Designing a minibinder against urease subunit beta

The target is urease subunit beta from Haloquadratum walsbyi.

Target sequence: MSNITPGELIPADKPVEINADRETTSVTVENTGDRPSQVGSHFHFFETNPALSFDRKSAYGMRLDIPAGTAIRFEPGCEKDVDLVAIGGDRIVKGMGGLVNGELDADETREQAFERARNADYMEEQ

Starting binder sequence: GEYKVQEITEDVTLKEFEEMKEAVKKYKETEPLNFNGYRLVDIILIPKYKEENTVSFSQINIYEKL

Predicted starting complex, target first:
């Protein structure tokens, strides 16, 4: 075994303040609509308002990397870089957009979510 | 009215979970925000297990149609 933890095997002498094991990414989001759009920390970013334009496939299974219970507001015509982090726990999302309604990691679920998103104009290209 | 429910699961540190509970409490003290013709009227946190400094939970969001 090579290294187990960053910083030379320093066993848990302080709490993990960030989720270093989770996939993260950054996307540039443009609000192409004529109304403000607000996205909370507790929302599957893949399923955000279709008027928000970004690399939506890269946001599958992701949420905003911001404090819980807070939100980011996207004004019409604005463009912002946002940080995303992989949804944790059992990785289950159900409701609102209906694009997933199940386990994020099942291949059929992901493929169906992409198809639903294209059919509902969440994703324009590819 | 018509209601919609969203469930999303999460793992956070214990510190983050406490901050999240406080943020949810504050949200409930304010006027619900509008999301695409719906209002987010309730946020329910259901912890499933805790391990060391990690809390795993389900978050249930309840939206009401305007």
């Amino acid at each position: 075994m090579s290294n187990i933890t960053p910083g030379e095997l320093i066993p848990a002498d302080k709490p993990v303040e960030i989720n270093a094991d989770r996939e993260t990414t950054s996307v540039t989001v443009e609000n192409t609509g004529d109304r403000p759009s607000q996205v909370g920390s507790h929302f599957h970013f893949f399923e955000t308002n279709p008027a928000l334009s970004f690399d939506r496939k890269s946001a599958y299974g992701m949420r905003l990397d911001i404090p819980a219970g807070t939100a980011i507001r996207f004004e019409p015509g604005c463009e912002k870089d946002v940080d995303l982090v992989a949804i944790g726990g059992d990785r289950i999302v159900k409701g609102m957009g209906g694009l997933v309604n199940g386990e994020l990691d099942a291949d059929e679920t992901r493929e169906q979510a992409f198809e639903r998103a294209r059919n509902a104009d969440y994703m324009e290209e590819q | 009215g018509e209601y919609k429910v969203q469930e999303i699961t999460e793992d956070v540190t214990l510190k983050e979970f406490e901050e999240m509970k406080e943020a949810v409490k504050k949200y409930k003290e304010t006027e619900p925000l509008n999301f695409n013709g719906y209002r987010l009227v309730d946020i329910i946190l259901i912890p499933k297990y805790k391990e060391e400094n990690t809390v795993s939970f389900s978050q249930i969001n309840i939206y009401e149609k305007l």

All structures and binding changes described here are computational predictions, not laboratory observations.

What happens with A23N+Y27L, in the binder's helix? A23 rests against target G69, while Y27 has no lasting contact with the target.

Result: Computed binding goes up, and both substitutions are kept. N23 lies against target G69 and T70 and hydrogen-bonds to the backbone of A68, while L27 only grazes the surface. The new hydrogen bond may help, but so may replacing the bulky tyrosine.

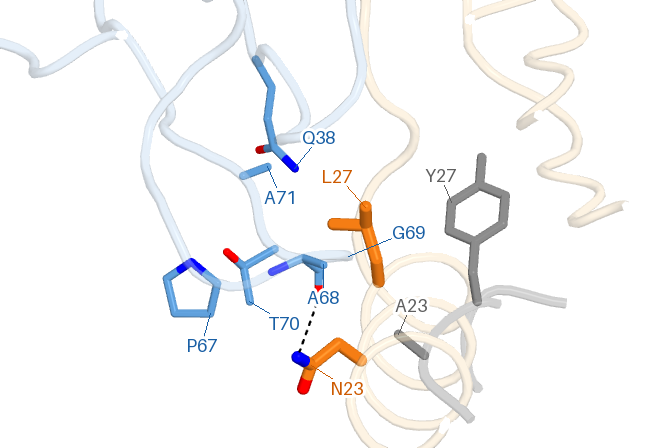
A23N+Y27L near target Q38, A68, G69 and T70, with old side chains gray, new ones orange and target residues blue. Only one of the repeated predictions is pictured each time, with dashes for its possible hydrogen bonds; only those that persist from model to model count as bonds in the text.

How does T9S+N23A fare? T9, in the binder's first strand, leans on target I92 and hydrogen-bonds to the backbone of G88, R91 and I92. Binder N23 bonds to target A68.

Result: Computed binding goes down, so the pair is dropped. S9 keeps those hydrogen bonds but no longer packs against target I92, and A23 loses target A68 and T70. Threonine's methyl group may matter, though this step cannot separate the losses.

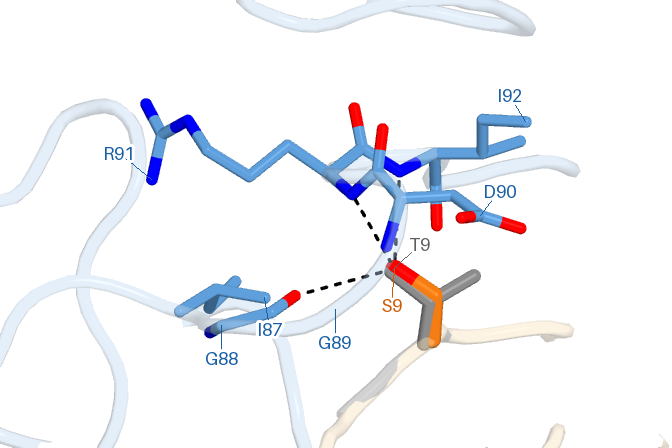
T9S beside target G88, D90, R91 and I92.

What about V24T+E51V? V24, in the helix, only brushes target G69, and E51, in the second strand, has no regular partner.

Result: Computed binding holds about level, and neither is kept. T24 remains marginal, and V51 meets target D13 without evident benefit.

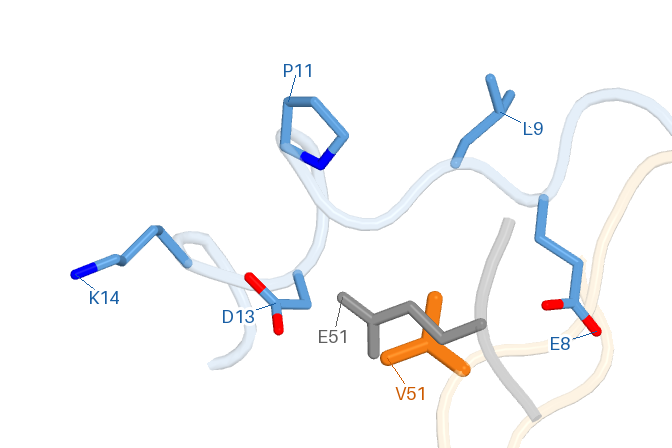
E51V near target P11, D13 and K14.

What does E7Y+E10D do in the first strand? E7 pairs backbone to backbone with target K94. E10 forms salt bridges with target R22 and R63 and hydrogen-bonds to H42 and the G88 backbone.

Result: Computed binding goes up sharply, making this the best design so far. Y7 keeps the backbone pairing and lays its ring against target I92 and K94. D10 retains glutamate's partners, perhaps holding its charge among them with less flexibility. Either substitution, or both, could explain the gain.

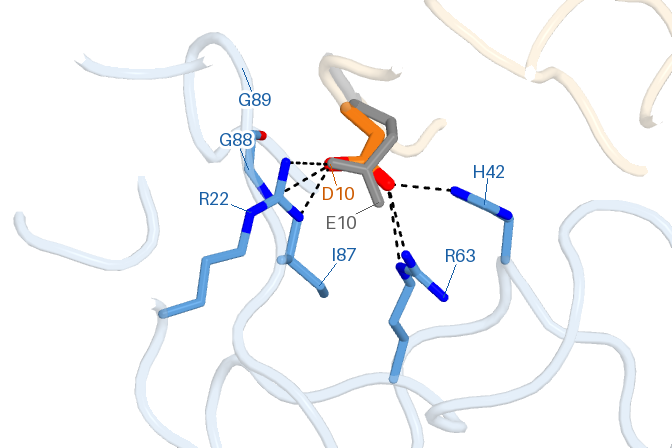
E10D among target R22, H42, R63 and G88.

What follows from T9S+D10E? T9 holds the target backbone between G88 and I92, and D10 bridges target R22 and R63.

Result: Computed binding goes down steeply, and both are discarded. E10 keeps the salt bridges, but S9 now bonds only to target D90, losing the backbone pairing with I92. Serine favors strands less than threonine does, which may loosen this segment.

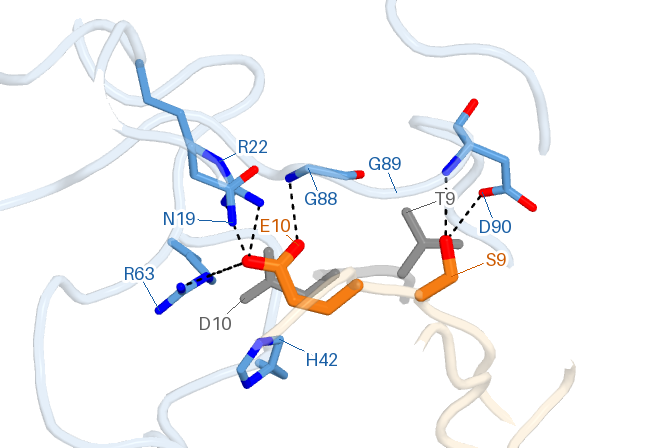
T9S+D10E with target R22, H42, R63 and D90.

How about I8M+F35Y? I8 nestles among target H42, F43 and I87. F35, in a binder loop, contacts target F43, T48, N49 and M96.

Result: There is little change in computed binding, and the pair is not adopted. M8 also reaches target V93 and M96, while Y35 moves to another patch, hydrogen-bonding to target R73 and the P36 backbone. Gains and losses may cancel.

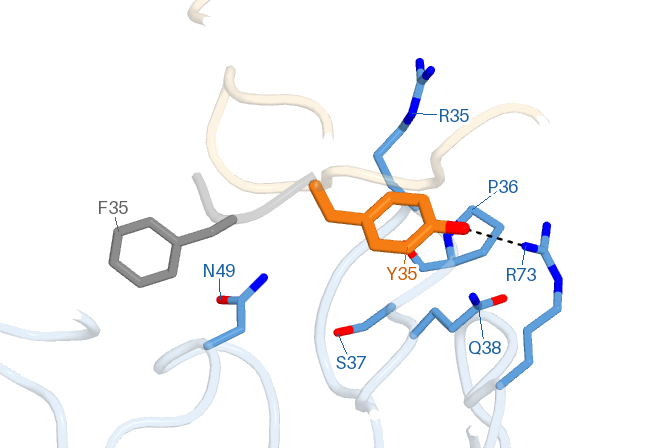
F35Y near target P36, Q38 and R73, with the old binder overlaid on the new pose.

Where does V5N+D10E lead? V5, in the first strand, pairs with the backbone of target M96, and D10 engages the target arginines.

Result: Computed binding goes down, so V5 and D10 stay. N5 loses the backbone pairing, while E10 keeps aspartate's partners. Asparagine's low preference for strands, the longer acid, or both may be responsible.

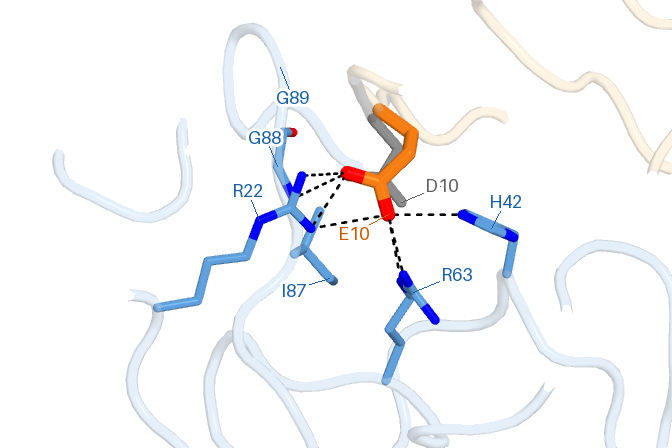
D10E beside target R22, H42 and R63.

What comes of D10H+N36S? D10 supplies a negative charge to target R22 and R63, while N36, in a binder loop, touches target P50.

Result: Computed binding goes down by a large margin, and the pair is rejected. H10 hydrogen-bonds to target H42 and R63 but forms no salt bridge, and S36 shifts to target N49. The lost charge pairing is the likeliest cause.

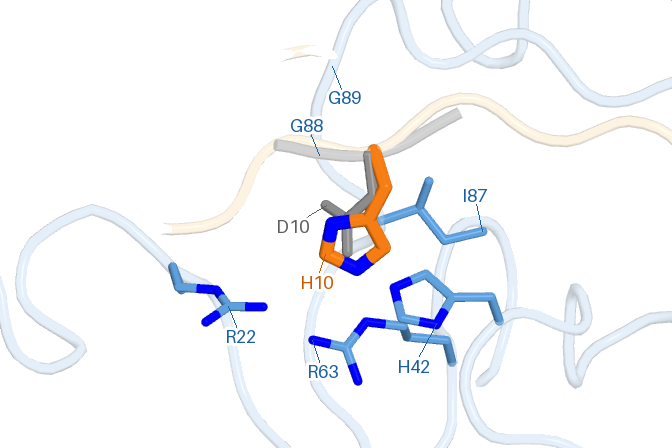
D10H among target R22, H42 and R63.

What is the effect of Q6E+D11E, in the first strand? Q6 lies against target F43 and M96 and bonds to the H44 backbone. D11 touches target G89 and bonds through its own backbone to target R22.

Result: Computed binding goes up, giving a new best design so far. E6 keeps target F43 and M96 but loses H44, and E11 keeps only target R22. Although binder I8 gains target M96, the contacts do not clearly explain the improvement.

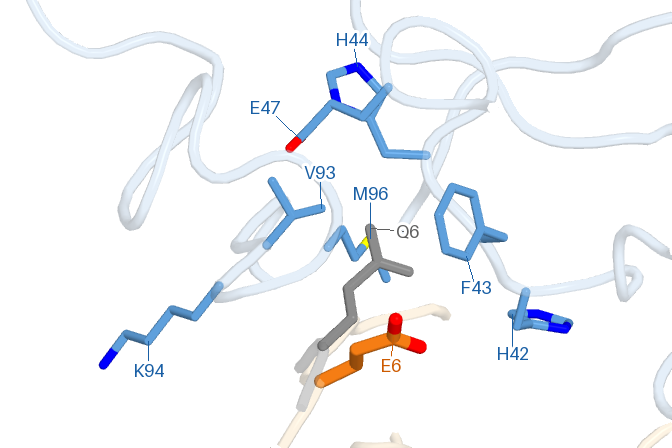
Q6E near target F43, H44 and M96.

How does the design respond to E6P+D10E? E6 rests on target F43 and M96, and D10 pairs with target R22 and R63.

Result: Computed binding goes down, and neither carries forward. P6 loses target F43, while E10 retains the same partners. Proline, lacking a backbone NH, may disturb the strand, although every step containing D10E has also fared worse.

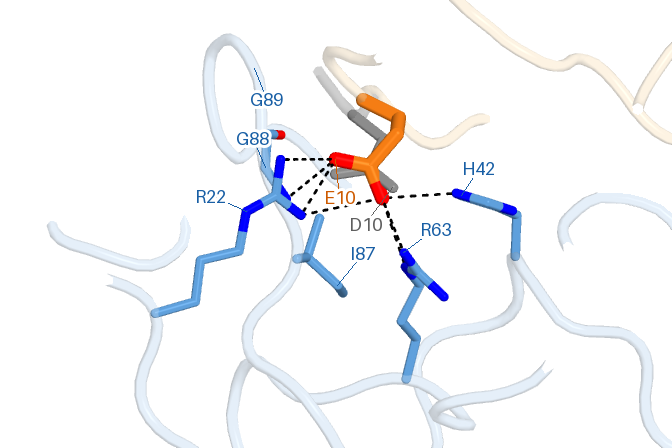
D10E with target R22, R63 and G88.

What does D10S+E51G bring? D10 contacts target R22, H42, R63 and G88, whereas E51 makes no persistent contact.

Result: Computed binding goes down, and both are set aside. S10 holds target H42 but loses the arginines and G88. Since G51 also lacks a partner, the missing carboxylate probably explains the decline, though glycine could weaken its strand.

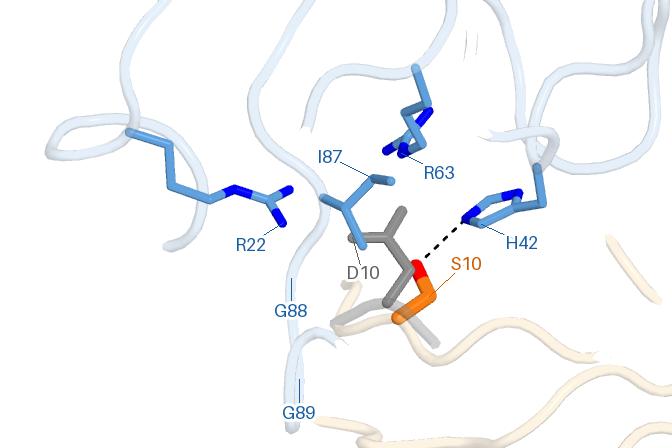
D10S beside target R22, H42 and R63.

What about T9L+T54V? T9 hydrogen-bonds to the target backbone at G88, R91 and I92. T54, in the third strand, skims target V16 and I18.

Result: Computed binding goes down heavily, so both threonines remain. L9 still pairs with target I92 but loses the bonds to G88 and R91, while V54 stays peripheral. This target loop probably needs a hydroxyl, which leucine cannot offer.

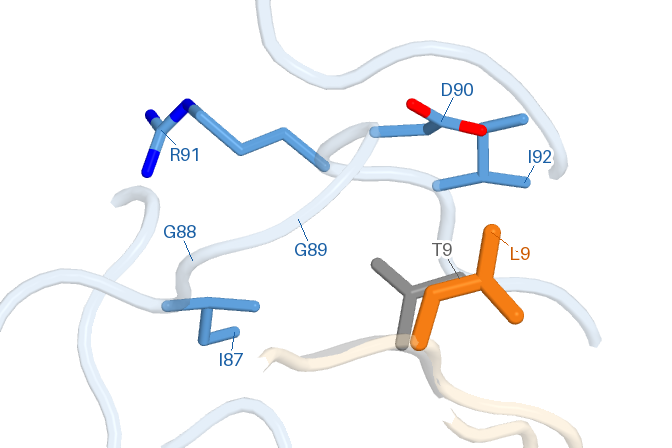
T9L against target G88, D90, R91 and I92.

How does M20L+E52M turn out? M20, in the helix, touches target H42 and A68, and E52, in a loop, touches target V16.

Result: Computed binding stays about the same, and neither is taken up. L20 keeps only target A68, and M52 just brushes target E17, suggesting that the lost contacts matter little.

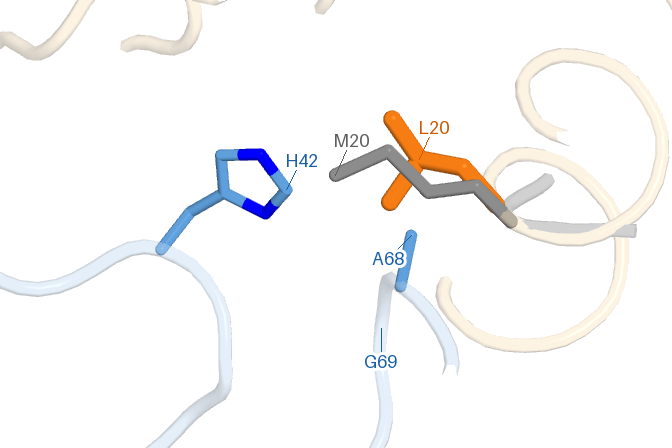
M20L near target H42, A68 and G69.

What happens with E11D+N23A? The backbone of E11 bonds to target R22, and N23 contacts target A68, G69 and T70.

Result: Computed binding is essentially unchanged, and the best design so far stands. D11 keeps its backbone bond, and A23 touches only target G69. This hints that Y27L, T9S and Q6E mattered more in the earlier steps involving these positions, though a new salt bridge from binder E31 to target R73 could mask a loss.

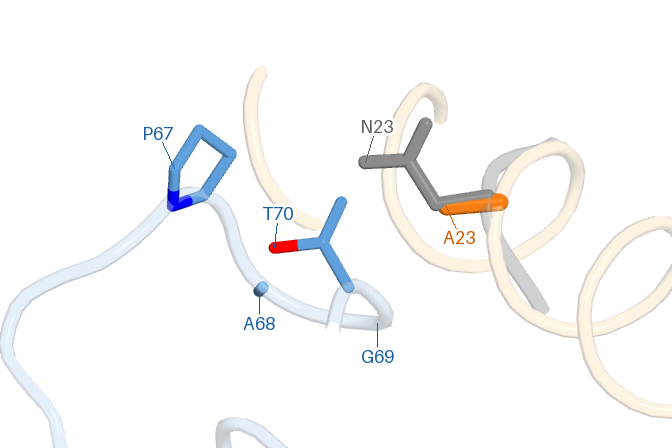
N23A beside target A68, G69 and T70.

The best design overall carries Q6E+E7Y+E10D+D11E+A23N+Y27L. Its computed binding is far above that of the start, and its interface is predicted with confidence.

Final binder sequence: GEYKVEYITDEVTLKEFEEMKENVKKLKETEPLNFNGYRLVDIILIPKYKEENTVSFSQINIYEKL

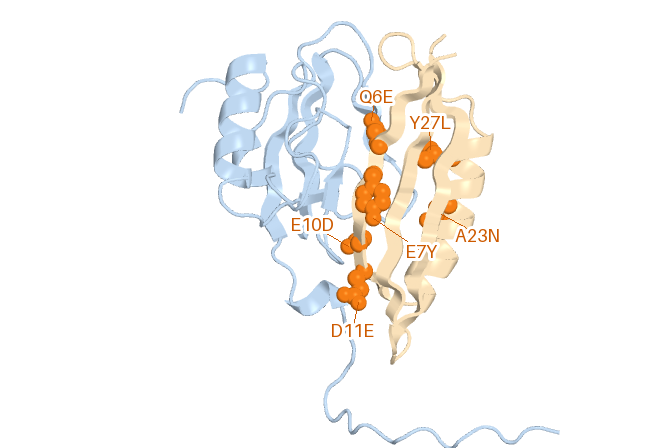
The final complex, with the target pale blue, the binder pale orange and side chains that differ from the start as orange spheres.

The predictions favor a binder whose first strand pairs with the target backbone at I92 and K94. Position 10 suits an acid facing target R22 and R63, apparently aspartate over glutamate. Position 9 suits threonine, which offers a hydroxyl to the target loop and a methyl group to target I92. Alongside them, the best design has tyrosine at 7 over target I92 and K94, a hydrophobic residue at 8 against target H42, F43 and I87, and glutamate at 6 on target F43 and M96. Helix positions 20, 23 and 24 appear more tolerant.

The predictions disfavor designs with serine or leucine at 9, histidine or serine at 10, or poor strand formers such as asparagine at 5 and proline at 6. Because the substitutions come in pairs, each of these individual preferences remains an inference.